Engineer: The surface this binder covers on inositol-1-monophosphatase from Bacillaceae is an exposed strand edge and the largely hydrophobic sheet face beside it.

The target sequence is: MNFVHQKYNFAISIGVYQDGIGMVGLIYDVMADELFHAVREKGAFLNEEPLVPVKERPVEEAIIGINARWLIEGRNPYRNPLSALVRDVRGTRSIGSAAIELAYLAADRLDGYISVKLSPWDYAAGLVLLEEVGCRASNFQGDRLSLLEPGTFIAGKPHVHKEIISLYLGEDH

The starting minibinder, 64 residues long, is: MDDEEEFIREVTEKALKYAQKQLKEVIDEDDDLEVFLSADDSDGDVIIKEFRRIPAPAPFRFIR

Co-folded model of the target and the binder:
């Protein structure tokens, strides 16, 4: 008789905003017991340890969080440019939680994160963390995220963010 | 009640209380808050995806 192995793996993501300004961000990886949290202008933390400002990395050396679904079948106008990007970077990761991947970016465990469709519930907390460690986030056109509806999402260290948009995602600039 | 769902809600409530404590240092008590809440697993089996507008400094609560 095989054991039935109960396994659950979830993240809790809480973003608190006032007048569209991110004030508190929390991302809790329950099974790992890792609490990523930030208060606006007071830094970001993993549990009790402060996160340091992220260190820049060239795109060809970058590790990018991206779900493989964006690289394979389906109606995705960005499949080809994202596939080209994946060929050019050092590697990719997929953890299965956008919130946790944004927390990992803030903790300098990733260099960027990309999703063709991401909802405010998934990224609102991460934006607060990323601001405190010096990352950038936007839609694929480099525009500010709306916090109102799902859309394209890219975050990264400043150079990684700028270069990926410029070379792969934007229309002619 | 699903034991997994009750556990998720309980942990979410604790996280909300922690967020509320952090807010007291940075918010204007006269303005509303915009709260984005998500609780899901890596398989997408969840579950809580909410946006709320609440008065500050009202206690955060997970409402079933």

Analyst: The binder's first strand pairs with that edge, and its first helix lies across the face. All structures and binding outcomes here are computed, not measured.

Engineer: Round 1 puts tyrosine in place of Glu34 and arginine in place of Glu50. Both sit on binder strands, Glu34 bonding to target Tyr17 and Gly20, Glu50 to target Trp121. True or false: this would outperform the start.

Analyst: False, it is predicted to underperform. No reliable pose emerges, so neither edit can be singled out.

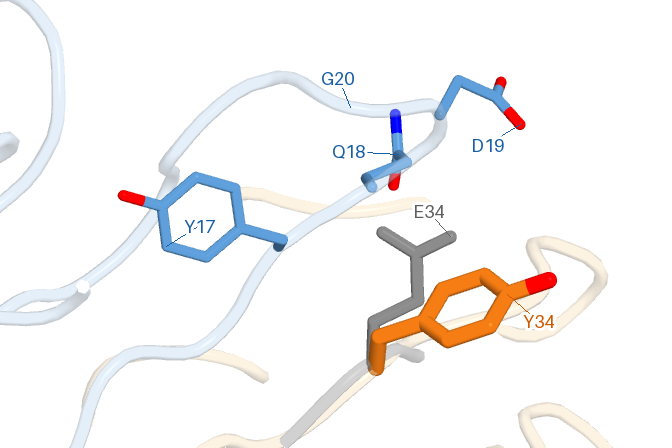
Tyrosine in place of Glu34 near target Tyr17 and Gly20, with the old side chain gray, the new orange and target residues blue. Each close-up shows one of several predicted models, with close polar atoms joined by dashes; the text follows the consensus of the predictions, so the two can differ.

Engineer: Round 2 puts phenylalanine in place of Leu33, glutamine in place of Phe36 and alanine in place of Ser38. These strand residues touch, respectively, target Val16 and Gln18; Tyr17, Pro120, Ala124 and Leu147; and Ser13 and Trp121. Should the edits go into affinity maturation?

Analyst: No; they seem to undermine predicted binding. The binder's placement is uncertain, though polar glutamine plausibly suits that hydrophobic pocket poorly.

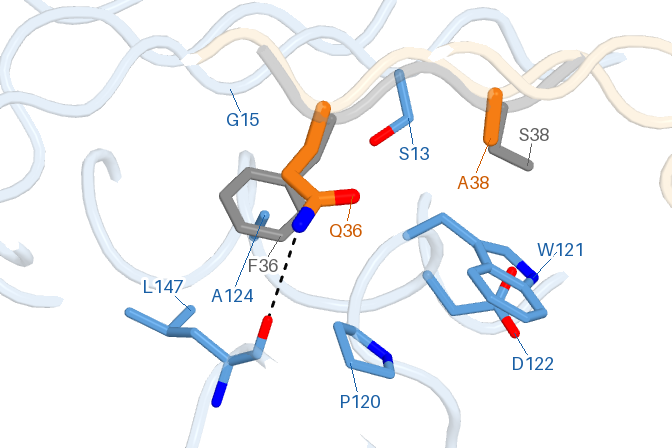
Glutamine in place of Phe36 and alanine in place of Ser38, near target Pro120 and Trp121.

Engineer: Round 3 has arginine in place of Glu25, which grazes target Lys42, tryptophan in place of Asp28, whose backbone bonds to target Gln18, and lysine in place of Glu34. Does it bind less well?

Analyst: Yes, less well, as modelled. Without a dependable structure, the cause stays open.

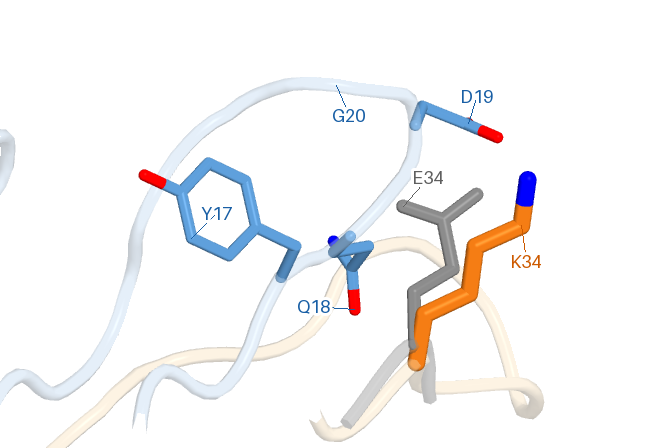
Lysine in place of Glu34, near target Tyr17 and Asp19.

Engineer: Round 4 puts leucine in place of Phe7, a helix residue against target Tyr8, Phe10 and Val30, and valine in place of Asp41, which brushes target Asn9 and Phe10. True or false: this would favor binding.

Analyst: False; predicted binding is about the same. Leu7 loses steady contact while Val41 meets target Phe10, so loss and gain may cancel. Neither is kept.

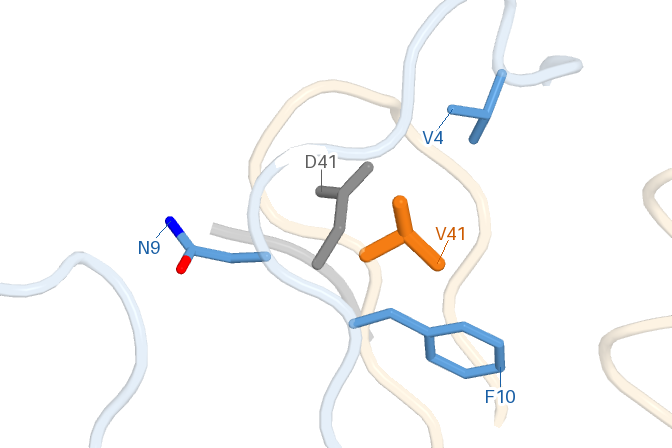
Valine in place of Asp41, near target Asn9 and Phe10.

Engineer: Round 5 has leucine in place of Phe36 in the pocket, lysine in place of Glu50 by target Trp121, and arginine in place of Phe60, a loop residue on target Val16. Might it bind more poorly?

Analyst: Yes, poorer binding is expected. No trustworthy pose results, but shrinking one hydrophobic contact and charging another could both hurt.

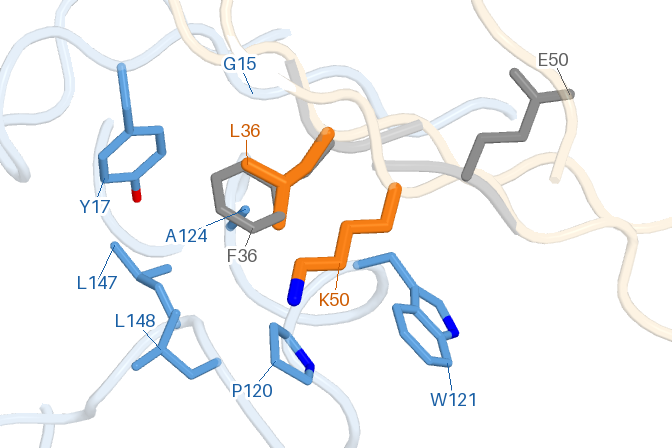
Leucine in place of Phe36 and lysine in place of Glu50, near target Pro120 and Trp121.

Engineer: Round 6 puts arginine in place of Glu34, beside target Tyr17, and phenylalanine in place of Leu37, against target Ile14. True or false: this would outperform the working design.

Analyst: False, it is predicted to underperform, with a pose too uncertain to explain why. The start remains the working design.

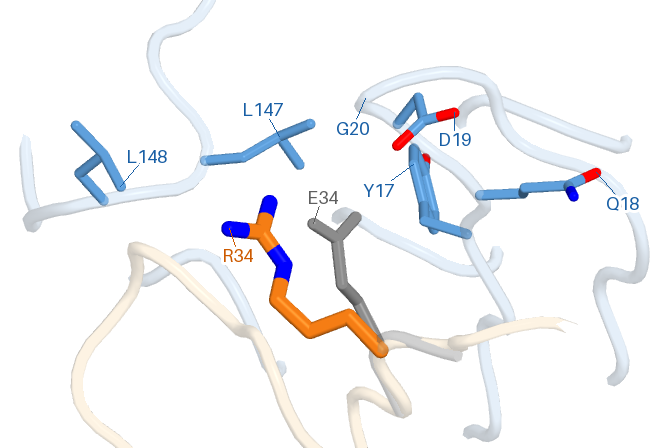
Arginine in place of Glu34, near target Tyr17 and Leu147.

Engineer: Round 7 has leucine in place of Gln22, on the helix over target Val24 and Val39; aspartate in place of Ser42, backbone-paired with target Asn9; and tyrosine in place of Pro59, which lacks steady contact. Should these go forward?

Analyst: Yes; they seem to boost predicted binding, and all three join the working design. Leu22 adds target His37 to its contacts, Asp42 lies against target Tyr8 and bonds to the Asn9 backbone, and Tyr59 finds no lasting partner. Leucine plausibly suits the valine patch better than an amide, but its contribution isn't isolated.

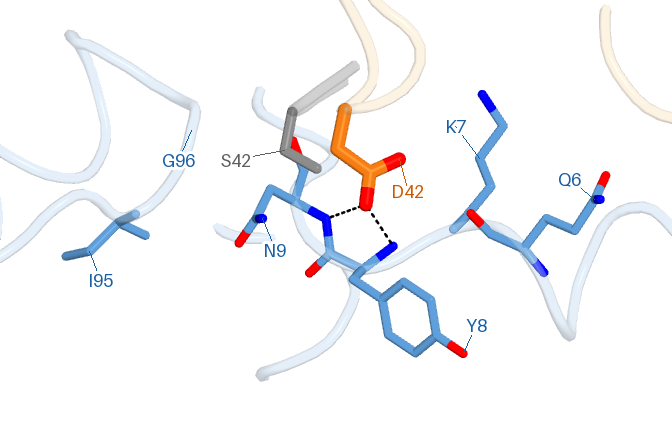
Aspartate in place of Ser42, near target Tyr8 and Asn9.

Engineer: Round 8 edits the helix, with histidine in place of Leu16, on target Ile14, and lysine in place of Leu23, on target Val16 and Val24. Does it bind less well?

Analyst: Yes, far less well in the prediction. His16 still reaches target Ile14, but Lys23 loses target Val24. Burying polar groups on this greasy face is probably costly.

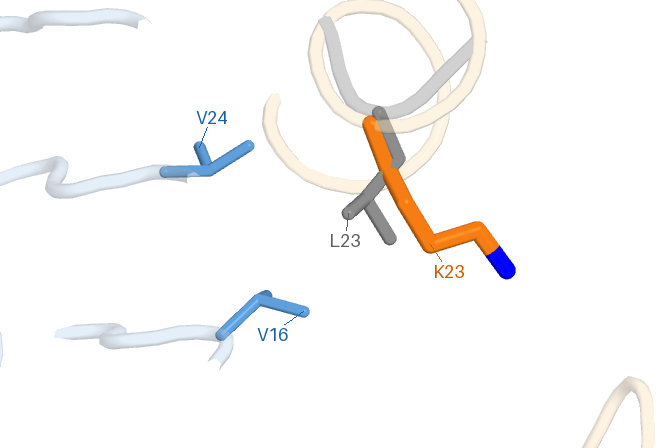
Lysine in place of Leu23, near target Val16 and Val24.

Engineer: Round 9 puts tryptophan in place of Leu33 and leucine in place of Glu34, along target Val16 to Gly20, plus glutamate in place of Asp42, by target Asn9. True or false: this would favor binding.

Analyst: False; it strongly disfavors modelled binding. Trp33 additionally reaches target Tyr17 and Met23, but hydrogen bonds to target Asn9, Gln18 and Gly20 disappear. Extra bulk apparently cannot replace them.

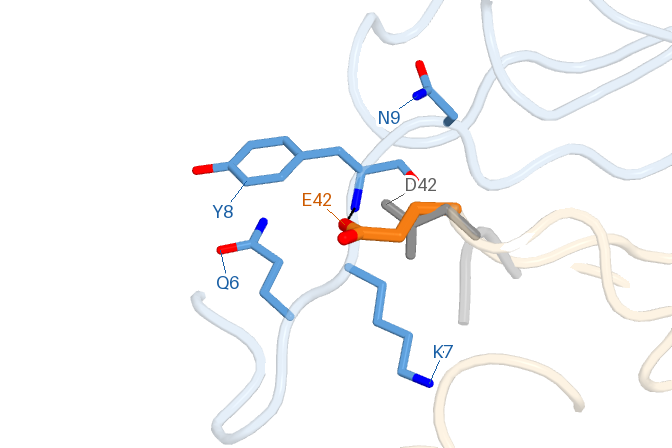
Glutamate in place of Asp42, near target Tyr8 and Asn9.

Engineer: Round 10 combines arginine in place of Glu34 and glutamate in place of Asp42 with lysine in place of Asp40, which pairs with target Ala11 near the like-charged target Asp122. Might it bind more poorly?

Analyst: No; similar binding is expected, and the working design stands. Lys40 forms a salt bridge with target Asp122 and Glu42 bonds to target Asn9, while Arg34 keeps only its backbone pairing. Relieved repulsion may offset that loss.

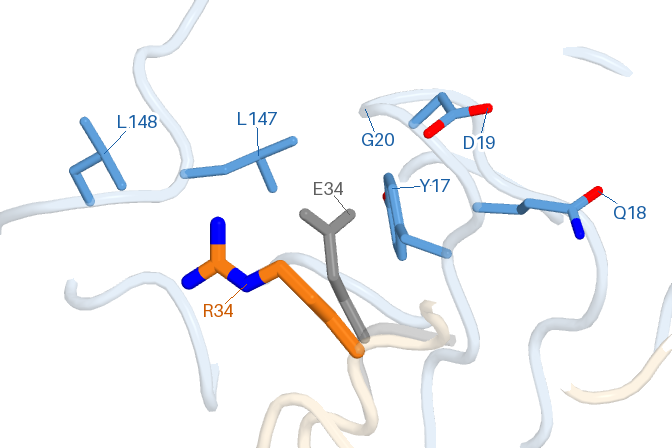
Arginine in place of Glu34, near target Tyr17 and Gly20.

Engineer: Round 11 again has arginine in place of Glu34, now with aspartate in place of Glu4, a helix residue without steady contact. True or false: this would outperform the working design.

Analyst: False, it is computed to underperform. Asp4 stays unengaged, and Arg34 loses the packing on target Tyr17 and the bond to target Gly20. That suggests arginine carries a cost which round 10 masks.

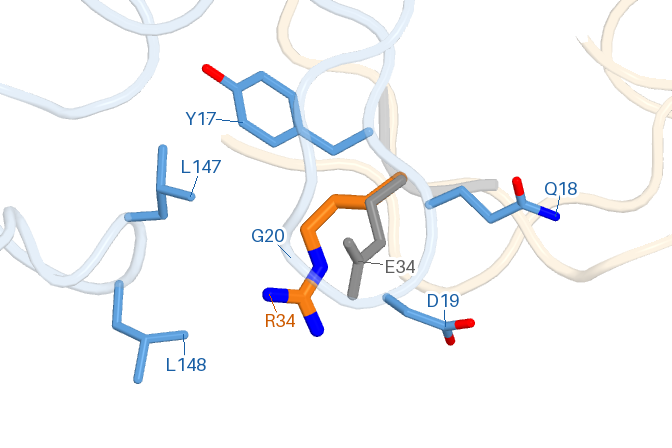
Arginine in place of Glu34, near target Tyr17 and Asp19.

Engineer: Round 12 puts histidine in place of Asp28, by target Gln18, arginine in place of Glu34, by target Tyr17, and arginine in place of Phe36, in the pocket. Should these go into affinity maturation?

Analyst: No; they seem to undermine predicted binding severely, leaving no credible pose. A charge in the hydrophobic pocket is a likely contributor.

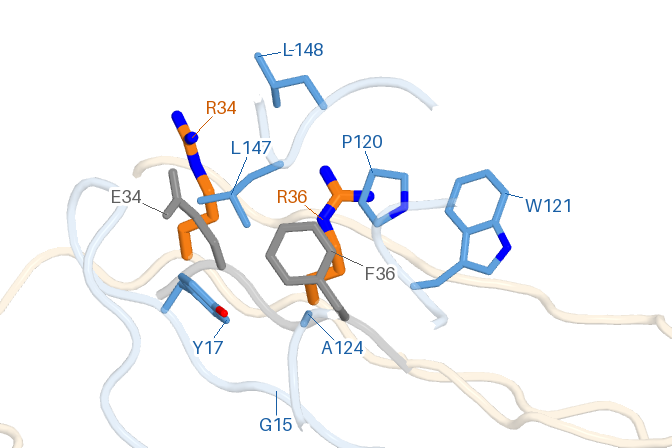
Arginine in place of both Phe36 and Glu34, near target Tyr17, Pro120 and Leu147.

Engineer: Round 13 has valine in place of Leu22, which covers target Val24, His37 and Val39, and tryptophan in place of Glu34, on target Tyr17. Does it bind less well?

Analyst: Yes, far less well, as modelled, and its placement is unresolved. Valine is shorter and less comfortable in a helix, though tryptophan may share the blame.

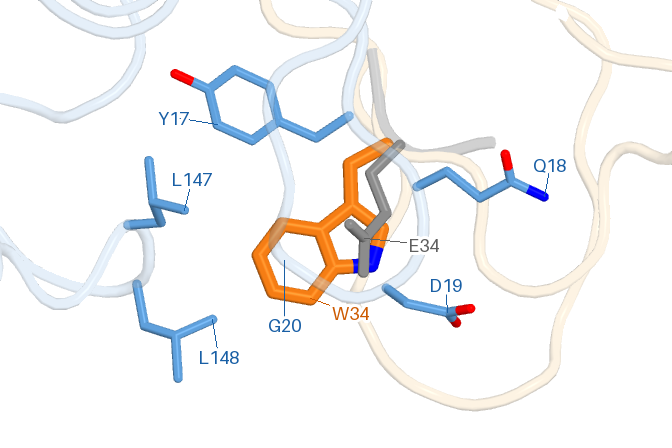
Tryptophan in place of Glu34, near target Tyr17 and Leu147.

Engineer: Round 14 puts isoleucine in place of Leu22 on that same patch, glutamine in place of Glu25, against target Lys42, and threonine in place of Leu33, against target Val16 and Gln18. True or false: this would favor binding.

Analyst: False; predicted binding falls sharply. No reliable contacts emerge, but branching near the backbone may strain the helix, and threonine offers less hydrophobic surface.

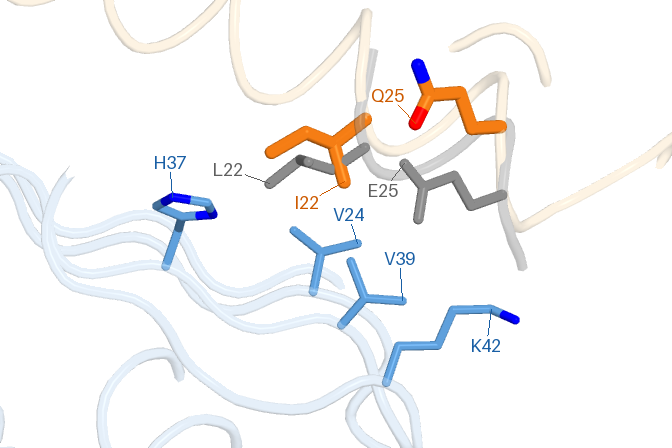
Isoleucine in place of Leu22 and glutamine in place of Glu25, near target Val24, Val39 and Lys42.

Engineer: Round 15 has leucine in place of Ala39, which skims target Ala11 and Ile12, glutamate in place of Asp40, near target Asp122, and leucine in place of Asp43, an unengaged loop residue. Might it bind more poorly?

Analyst: No; computed binding is similar, and nothing is kept. Leu39 meets target Phe10 and Ile12, Glu40 bonds to target Ser97, and Leu43 grazes target Gly96. The like charge beside target Asp122 persists, perhaps limiting any gain.

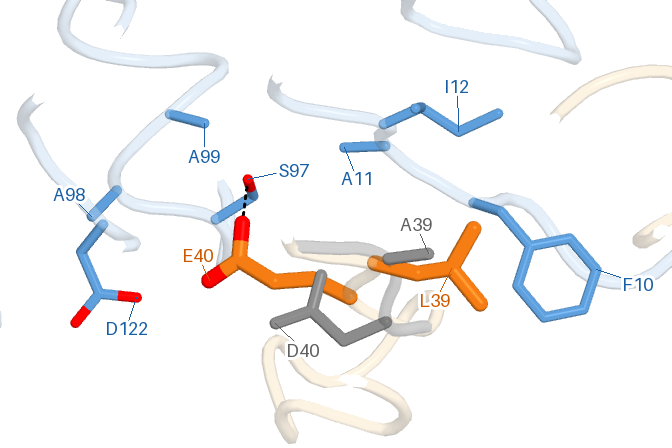
Glutamate in place of Asp40 and leucine in place of Ala39, near target Ile12, Ser97 and Asp122.

Engineer: Round 16 puts lysine in place of Glu25, on target Lys42, and isoleucine in place of Leu37, on target Ile14. True or false: this would outperform the working design.

Analyst: False, the two are predicted to tie, so the working design stays. Lys25 touches target Val39 and Lys42, while Ile37 only brushes target Ile14. Looser packing seems tolerable here with a similar hydrophobic residue.

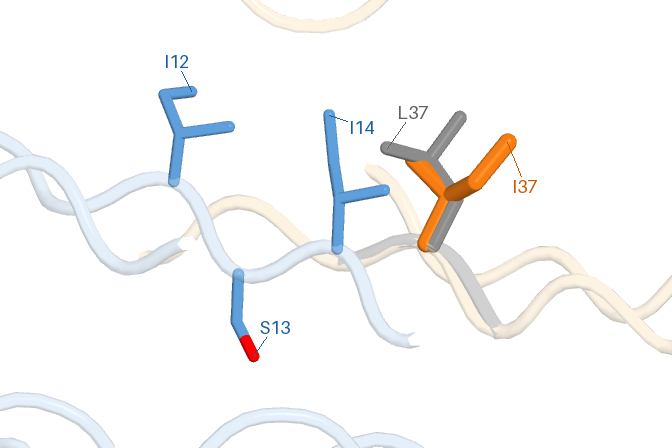
Isoleucine in place of Leu37, near target Ile12 and Ile14.

Engineer: Round 17 has isoleucine in place of Leu33, on target Val16 and Gln18, and glutamine in place of Asp40, near target Asp122. Should these go forward?

Analyst: Yes; they seem to boost modelled binding, and both enter the working design. Ile33 keeps the same partners. Gln40 retains its backbone pairing, rests on target Ser97 and hydrogen-bonds to target Asp122. Trading repulsion for a bond is the likely reason, though isoleucine's preference for strands may help.

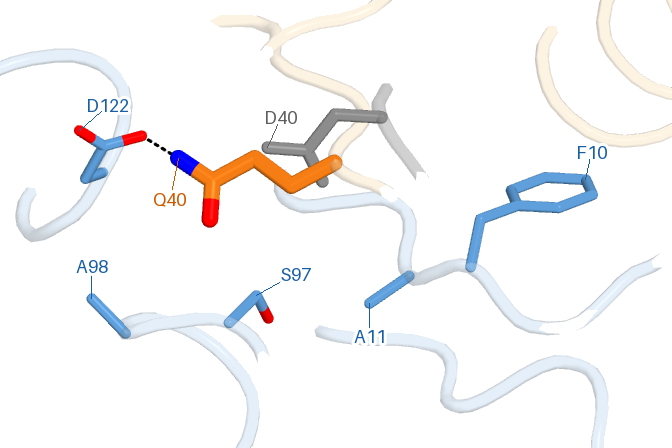
Glutamine in place of Asp40, near target Ser97 and Asp122.

Engineer: Round 18 puts aspartate in place of Glu25, touching target Val39 and Lys42, glutamate in place of Asp28, bonded to target Gln18, and arginine in place of Leu37, on target Ile14. Does it bind less well?

Analyst: Yes, far less well by prediction. Asp25 scarcely reaches target Lys42, and Glu28 loses its bond. Arg37 still lies on target Ile14, probably an unfavorable setting for a charge.

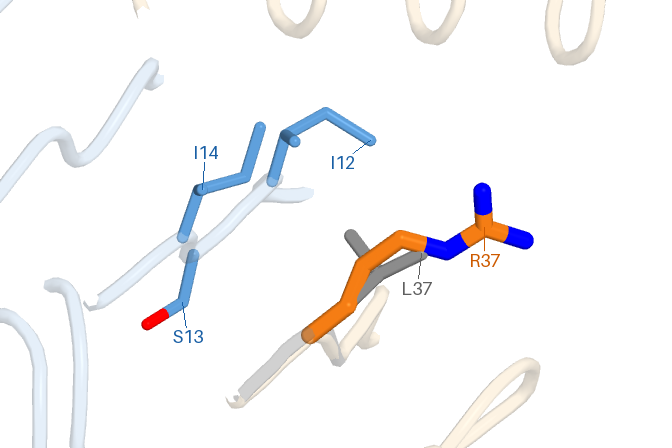
Arginine in place of Leu37, near target Ile12 and Ile14.

Engineer: Round 19 edits the helix, with alanine in place of Val11, on target Phe10 and Tyr28, and glutamine in place of Ala19, on target Ile14. True or false: this would favor binding.

Analyst: False; it is expected to disfavor binding. Ala11 instead touches target Ile12 and Val30, while Gln19 bonds to the backbone of target Ile14 and reaches Val16, Val24 and Leu26. These added contacts don't explain the decline; burying an amide or losing valine's bulk might.

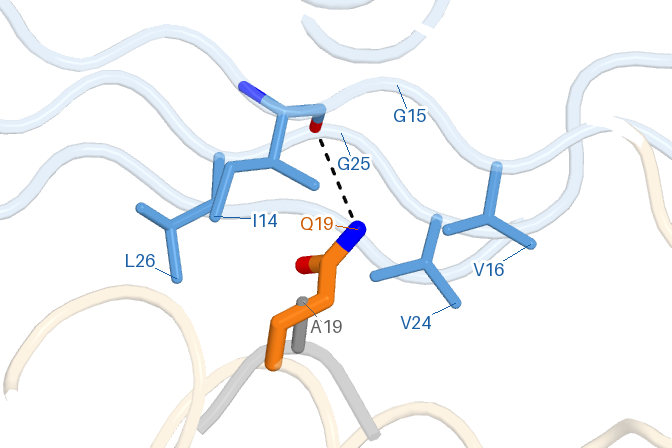
Glutamine in place of Ala19, near target Ile14, Val16, Val24 and Leu26.

Engineer: Which design is best overall?

Analyst: The working design from round 17, predicted to bind far better than the start, with a confidently modelled interface. It carries Leu22, Ile33, Gln40, Asp42 and Tyr59.

Its sequence is: MDDEEEFIREVTEKALKYAQKLLKEVIDEDDDIEVFLSAQDDDGDVIIKEFRRIPAPAYFRFIR

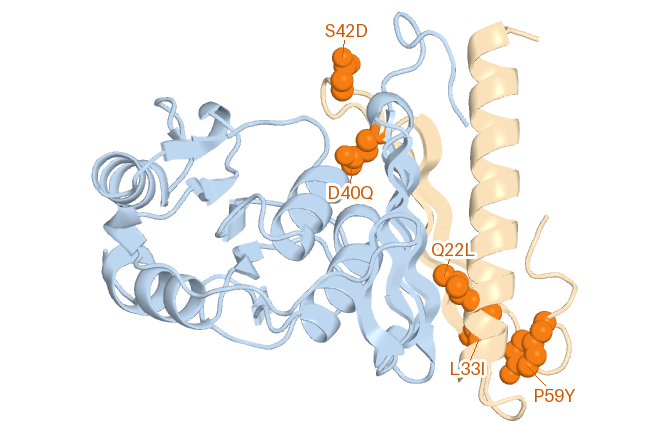
The final complex, with the target pale blue, the binder pale orange and side chains that differ from the start as orange spheres.

Engineer: What does this target want from a binder?

Analyst: The predictions favor backbone pairing from binder positions 34, 36, 38, 40 and 42 to the target edge between Tyr17 and Asn9. Along that stretch they favor Phe36 in the pocket by target Pro120 and Leu147, aliphatic side chains at 33 and 37, and a neutral hydrogen-bond donor at 40 facing target Asp122. Glu34 seems worth keeping, since no variant replacing it improves, although only its backbone bond persists in the final model.

On the binder's helix, they favor hydrophobic Val11, Leu16, Leu22 and Leu23 over the sheet face, with a small Ala19. Variants fare worse when they put polar or charged groups at 16, 19, 23, 36 or 37, or valine or isoleucine at 22. Because the edits come in groups, each preference is an inference, but matching the local chemistry appears to matter more than adding contacts.